Researcher: The target is a MerR HTH family regulatory protein from an unclassified Streptomyces, possibly just one domain of it.

Target sequence: MDLSDLQSRLWTAQEAAEAAGVEPNTVRNWKYRGHLPQARTESGRPMTTPAGQPLFRATDVIRAERTTRARARRTYGMPATTTV

Starting nanobody: EVQLQASGGGFVQPGGSLRLSCAASGYTFGINVMGWFRQAPGKEREFVSAIGTGLRKTTYYADSVKGRFTISRDNSKNTVYLQMNSLRAEDTATYYCAPLYIYGGDGFVFDFDYWGQGTQVTVSS

Predicted structure:
């Protein structure tokens, strides 16, 4: 998938949540579980806002959402049995 | 290694024009927002202009230069340009180019490891 329009776009956790259609806590869990790395400059420095909030690459957020959706679809597609 | 070279500076009278160029080797501009910033002696570094990627190549300008400066890019030459018109004494500074990343409406993150030497612009007062 060509995401060249998003290659220089960064999001805060709140912006990432809005873009992905999830709650901010979900984005935080993606980071905690290793699905969403904090963005880094080409020299390796972690990117933050001036207030110190971590920034994420838009392409990484999209990838994290796709990974989580695929895993949830597998789990969600096994409906719970209501007869027991 | 990435090498960013700003050039085209010089001495000019107020009201004059200059065109700055920023060329890269070892780096492809087509995937990054590229920006110009400037620093006068004793002052903080100031954002000047940026140009995005994609079909629209969105341009950004500091309020102090809007209407006077025009940024453009030629990805086939790996080069970004800054056309500076109606120059004023307060435009006197060393001008630098760098790749940058955007967040929010108008937030930027620069990669300071790629500053280069810059190019001096001096407008007589």
């Amino acid at each position: 998938m060509d995401l060249s329009d998003l290659q220089s776009r960064l999001w805060t956790a709140q912006e990432a949540a809005e873009a992905a259609g999830v709650e901010p806590n979900t984005v935080r869990n993606w980071k905690y579980r290793g699905h969403l790395p904090q963005a880094r400059t080409e020299s390796g420095r972690p990117m933050t806002t001036p207030a110190g909030q971590p920034l994420f690459r838009a392409t990484d957020v999209i990838r994290a959402e796709r990974t989580t959706r695929a895993r949830a679809r597998r789990t969600y597609g096994m409906p719970a049995t209501t007869t027991v | 290694e990435v090498q960013l070279q700003a050039s085209g500076g010089g001495f000019v009278q107020p009201g004059g024009s200059l065109r700055l160029s920023c060329a890269a080797s070892g780096y492809t501009f087509g995937i990054n927002v590229m920006g110009w910033f400037r620093q006068a002696p004793g002052k903080e570094r100031e954002f000047v202009s940026a140009i995005g990627t994609g079909l629209r190549k969105t341009t950004y300008y500091a309020d102090s230069v809007k209407g006077r400066f025009t940024i453009s890019r030629d990805n086939s030459k790996n080069t970004v340009y800054l056309q500076m018109n109606s120059l004023r004494a307060e435009d006197t500074a060393t001008y630098y180019c760098a790749p940058l990343y955007i967040y929010g409406g108008d937030g930027f993150v620069f990669d300071f490891d790629y500053w280069g030497q810059g190019t001096q612009v001096t407008v007589s007062s």

How does the nanobody sit?

Modeller: All structures and outcomes here are computed predictions, not measurements, and numbering is sequential along each chain. CDR3 makes most of the contact. Its I102 pairs backbone to backbone with target S8 and L10, while Y101, Y103 and V109 pack around target L10, M47 and their neighbours. Binder D111 and D113 hydrogen-bond to the target loop at E42 and S43. In CDR1, the backbones of I31 and V33 bond to target S8.

Researcher: With that as the baseline, what does N32→D in CDR1 do?

Modeller: It is predicted to bind much more weakly. Binder N32 only grazes target S8, and the mutant has no reliable pose. Added negative charge may suit this area poorly, since the target has several acidic residues, but the contacts don't establish that.

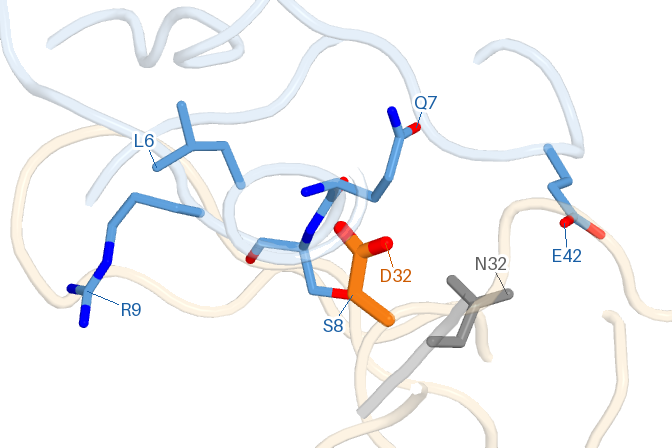
N32→D laid onto the baseline pose near target Q7, S8, R9 and E42, with the old side chain gray, the new one orange and target residues blue. Only one of the repeated predictions is pictured each time, with dashes for its possible hydrogen bonds; the text goes by what most predictions agree on, which may be fewer bonds.

Researcher: And the binder's L55→S, in CDR2?

Modeller: It scores about level with the baseline, which stays. Neither side chain keeps steady contact with the target. Binder D111 gains packing on target T41, and D113 a bond to the target's S43 backbone, without evident benefit.

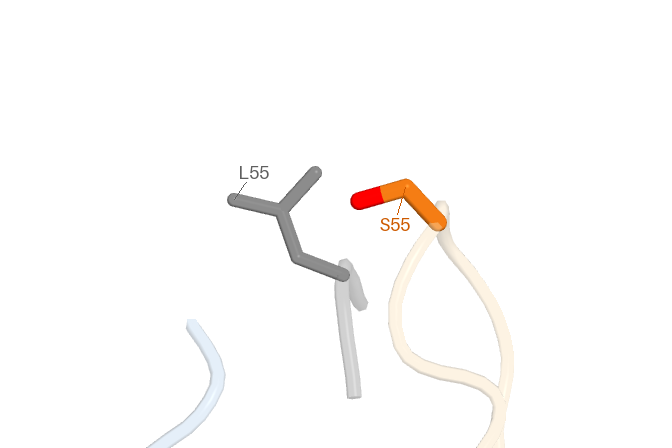
L55→S, with no target residue close enough to draw.

Researcher: What about Y27→F/G104→R/F112→W?

Modeller: This mutant scores far below the baseline and cannot be placed with confidence. Binder Y27 and F112 have little or no target contact, but G104's backbone bonds to target R9. Arginine there could bring crowding and like-charge repulsion, though the other substitutions may contribute.

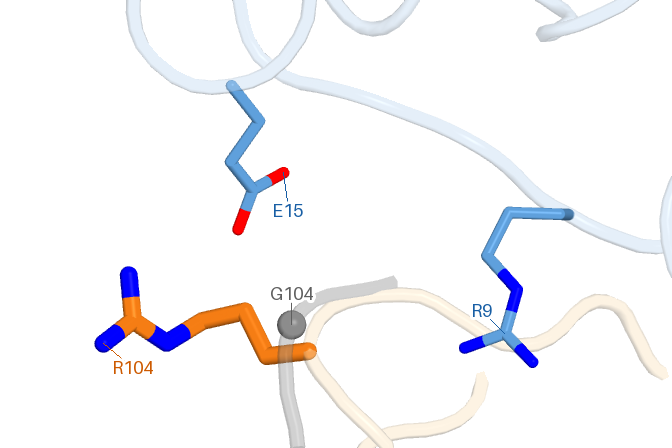
G104→R beside target R9 and E15.

Researcher: How does G54→S/I102→R/F110→G fare?

Modeller: Predicted binding is weaker, and the pose is uncertain. Binder G54 and F110 only skim the target, whereas I102 packs on target R9. Arginine could be repelled there, and a glycine at 110 might loosen CDR3.

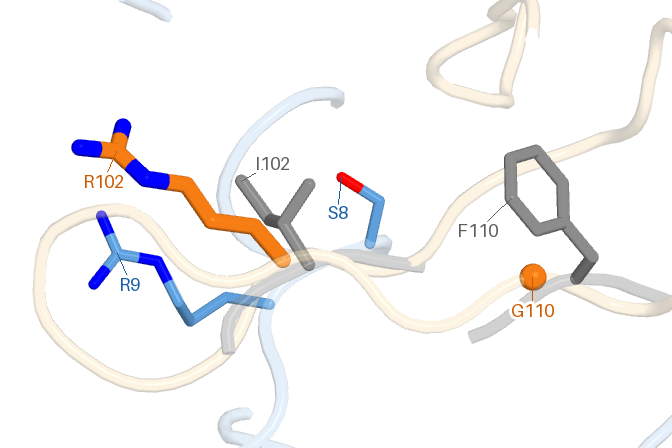
I102→R/F110→G with target S8 and R9.

Researcher: Suppose the substitutions are all hydrophobic, as in L100→I/V109→I/F110→L?

Modeller: That scores below the baseline, with no dependable pose. Binder V109 packs on target L10 and M47, while L100 and F110 lie at the fringe. Side-chain shape may matter as well as hydrophobicity, but the contacts don't single out a cause.

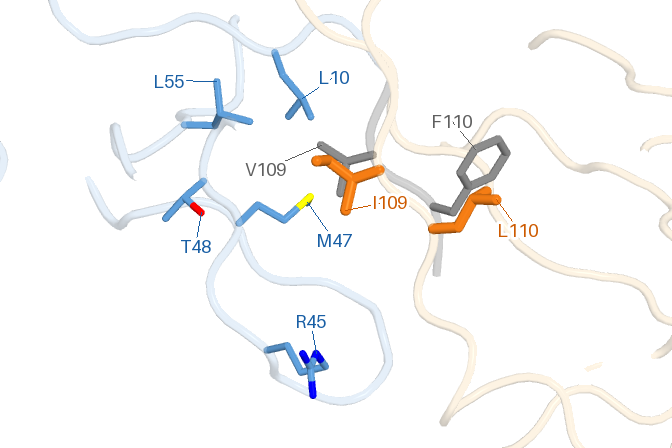
V109→I/F110→L near target L10, R45 and M47.

Researcher: What happens with Y101→Q/I102→M/D113→S?

Modeller: The prediction is much weaker binding, without a settled pose. Binder Y101 lies against target S8, L10, M47 and R57, a surface glutamine would probably cover less well. The binder's I102 packing on target R9 and D113 bond to target S43 are also at stake.

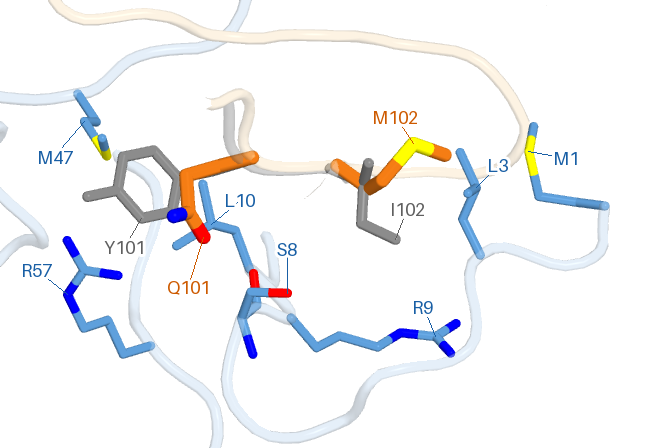
Y101→Q/I102→M among target S8, R9, L10, M47 and R57.

Researcher: And I102→A/G104→A/Y114→T?

Modeller: It scores far below the baseline, and its placement is unclear. Alanine at binder 102 offers less to pack on target R9, and at 104 it may restrict the backbone that bonds to that same arginine. Binder Y114 has no steady target contact.

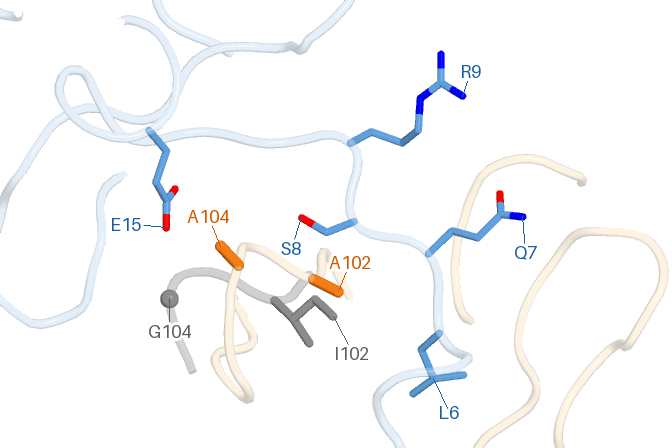
I102→A/G104→A around target S8, R9 and E15.

Researcher: What do the larger side chains of G54→R/D111→Y/F112→W do?

Modeller: They are predicted to weaken binding, and no convincing pose emerges. Tyrosine removes binder D111's like charge near target E42, but also replaces the side chain bonding to E42's backbone. Added bulk at any of these positions could be responsible.

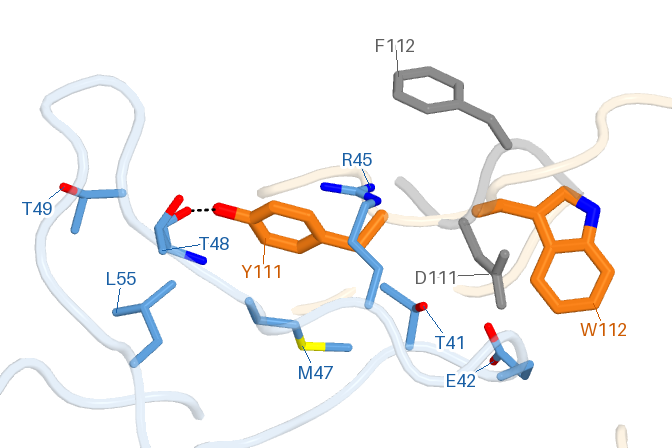
D111→Y/F112→W near target T41, E42, R45 and M47.

Researcher: How about L100→F/Y101→P/D111→L?

Modeller: It is predicted to bind far more weakly, with no trustworthy pose. Proline removes binder Y101's broadly packed ring and could distort the adjacent backbone pairing. Leucine also cannot make binder D111's side-chain bond to target E42.

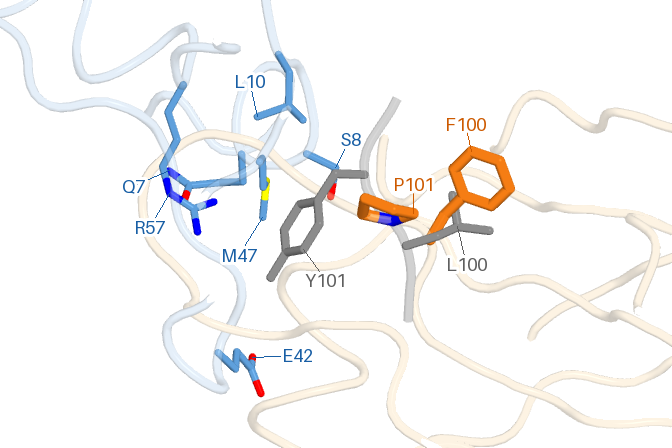
L100→F/Y101→P laid onto the baseline pose near target S8, L10, M47 and R57.

Researcher: What is the outcome for T53→K/V109→L/D113→H?

Modeller: The mutant scores below the baseline. Binder H113 packs on target S43 where aspartate made a hydrogen bond. Binder L109 only brushes target L10, T48 and L55, in place of valine's packing on L10 and M47. At binder 53, a glancing contact shifts from target S4 to D5. The lost bond or the lighter packing could explain the drop.

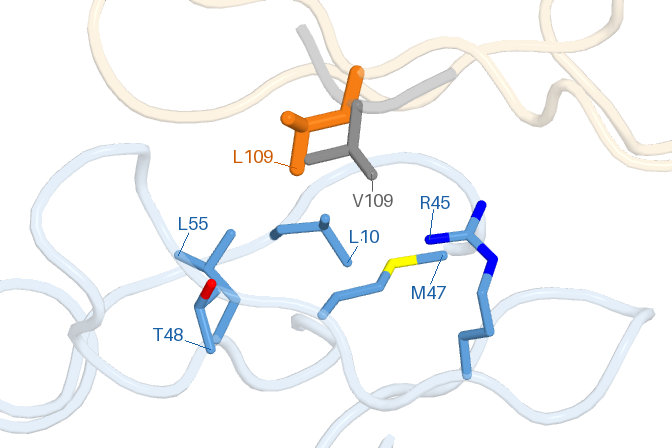
V109→L beside target L10, M47, T48 and L55.

Researcher: And I31→T/N32→R/I102→V?

Modeller: This one is predicted to bind more tightly and becomes the baseline. Binder V102 keeps the backbone pairing with target S8 and L10 and the packing on R9, plausibly because valine, like isoleucine, is beta-branched and suits an extended strand. Binder R32 still only grazes target S8. Binder 31 loses its backbone bond to target S8, and binder D111 its bond to target E42, so these contacts don't explain the gain.

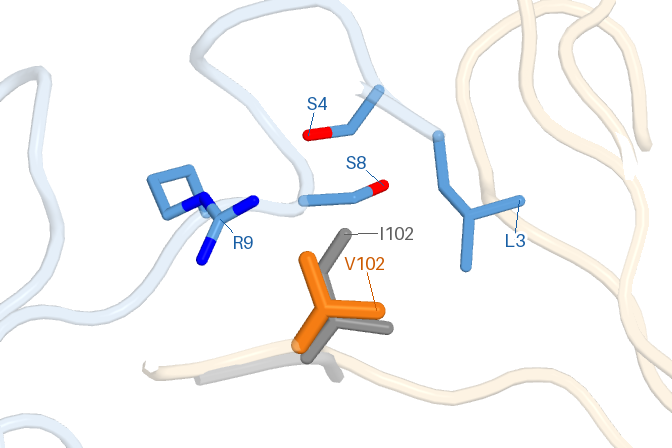
I102→V near target S4, S8 and R9.

Researcher: On that baseline, what does L100→V/Y103→L/D113→E do?

Modeller: It scores far below it and has no secure pose. Binder Y103 packs on target L10, T49 and L55, while binder D113 now bonds to target S43 and forms a salt bridge with R45. Leucine may cover less surface, and glutamate keeps the charge but may overreach. Binder L100 is only a marginal contact.

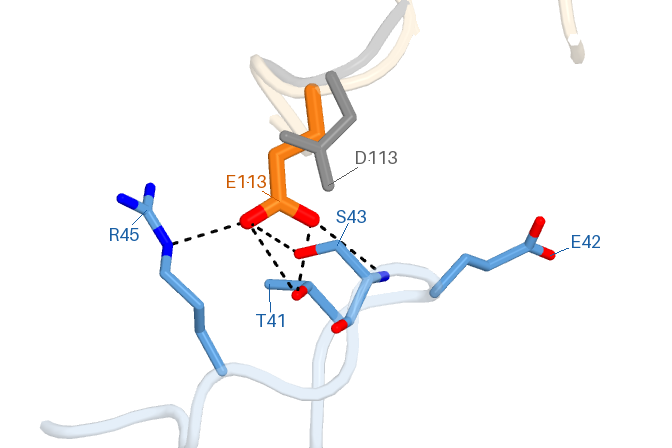
D113→E against target T41, E42, S43 and R45.

Researcher: What about reversing a charge with D111→R?

Modeller: Predicted binding is tighter, and this mutant takes over as the baseline. Aspartate sits close to the like charge of target E42. Arginine removes that conflict, reaches across to hydrogen-bond with target S8 and the Q7 backbone, and pairs its own backbone with E42's. Binder D113 also gains packing on target T41. The gain belongs to this lone substitution, probably through both charge relief and reach.

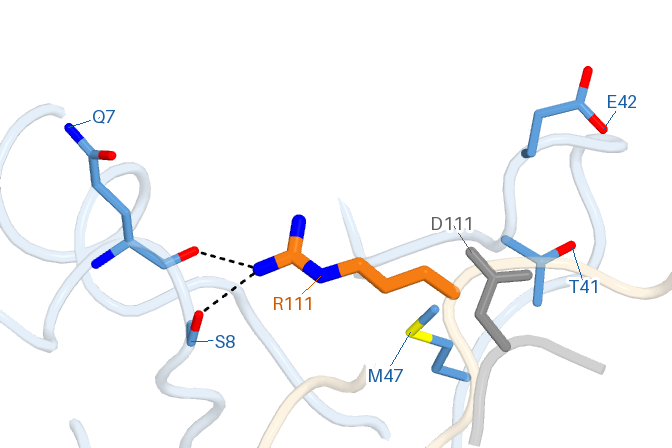
D111→R among target Q7, S8, T41 and E42.

Researcher: And D113→Y?

Modeller: It is predicted to bind much more weakly, and the pose becomes unreliable. Binder D113 bonds to target T41 and S43 and forms the salt bridge with R45. A bulky, neutral ring cannot supply that charge pairing, which suggests this loop needs a compact acid.

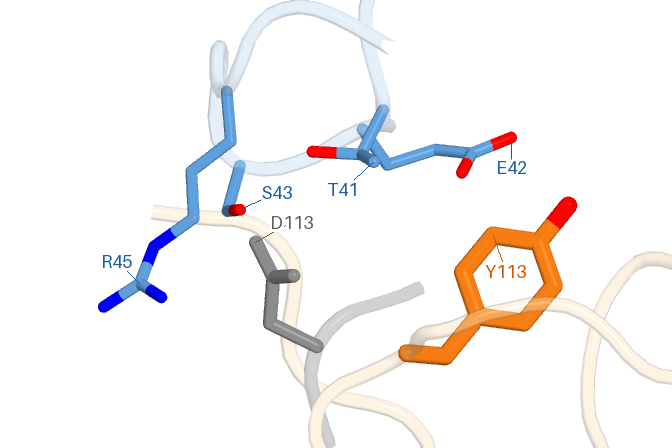
D113→Y facing target T41, S43 and R45.

Researcher: How does V33→T/T53→S/L55→S compare?

Modeller: It scores below the baseline. Binder T33 keeps the backbone bond to target S8 and trades packing for a side-chain hydrogen bond. Binder S53 loses threonine's bond to target D5 and only skims S4, while binder S55 brushes target D2. The lost bond is a plausible cause, despite new packing of binder D113 on target R45.

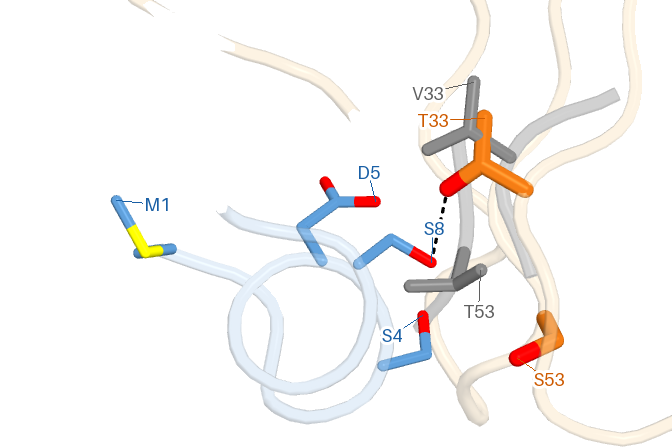
V33→T/T53→S near target S4, D5 and S8.

Researcher: What of V33→T/G105→P/V109→L?

Modeller: It scores above the baseline and replaces it. Binder T33 retains the backbone bond to target S8, and L109 packs on target M47, though binder 109 and Y103 both lose packing on target L10. Binder P105 has no steady target contact. It might stiffen CDR3 helpfully, but these contacts don't account for the gain. V33→T and V109→L also appear in lower-scoring mutants, so their company seems to matter.

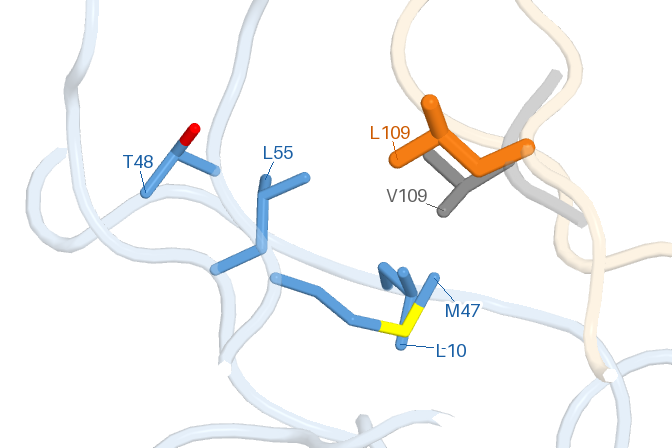
V109→L with target L10, M47, T48 and L55.

Researcher: And T53→S/L55→S/L100→A?

Modeller: The mutant is predicted to bind far more weakly. In this baseline, binder T53 hydrogen-bonds to target S4 and D5, whereas serine only grazes them. Threonine's methyl may help orient the hydroxyl. Binder S55 loses a faint contact with target D2. Binder A100 skims target S8 as leucine does, yet R111 loses its bonds to target Q7 and S8, perhaps because the smaller residue supports CDR3 less well.

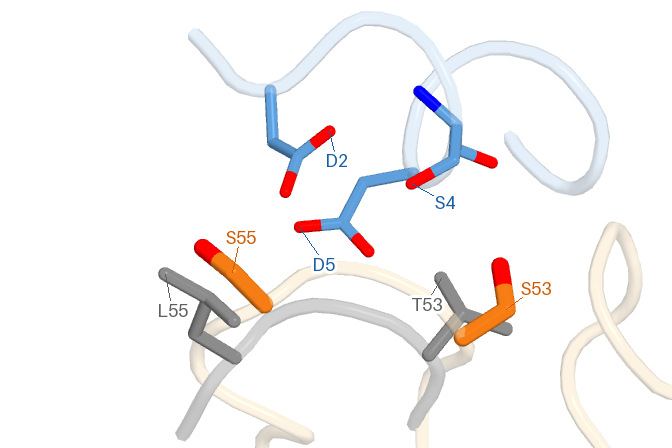
T53→S/L55→S near target D2, S4 and D5.

Researcher: Which design comes out best overall?

Modeller: The one carrying I31→T/N32→R/V33→T/I102→V/G105→P/V109→L/D111→R. It is predicted to bind much more tightly than the starting design, with a confidently modelled interface.

Final sequence: EVQLQASGGGFVQPGGSLRLSCAASGYTFGTRTMGWFRQAPGKEREFVSAIGTGLRKTTYYADSVKGRFTISRDNSKNTVYLQMNSLRAEDTATYYCAPLYVYGPDGFLFRFDYWGQGTQVTVSS

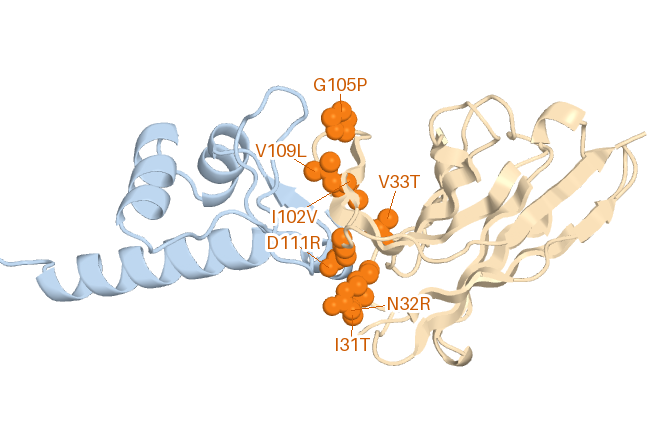
The final complex, with the target pale blue, the binder pale orange and side chains that differ from the start as orange spheres.

Researcher: So what does this target want from a binder?

Modeller: The predictions favor a CDR3 that pairs with the target backbone at S8 and L10. That means a beta-branched hydrophobic residue at binder 102, glycine at 104 beside target R9, and tyrosine at 101 covering target L10, M47 and R57. Binder Y103 and L109 add packing on target P50 and M47. The clearest preferences are arginine at binder 111, linking target Q7, S8 and E42, and aspartate at 113, meeting target T41, S43 and R45. The binder's T53 and the backbones of T33 and G54 hold the target's helical S4, D5 and S8.

The predictions argue against aspartate at binder 32 or 111 and tyrosine at 113. More tentatively, because these changes only come in combinations, they disfavor arginine next to target R9, serine at binder 53, and replacing the binder's L100 or its tyrosines at 101 and 103.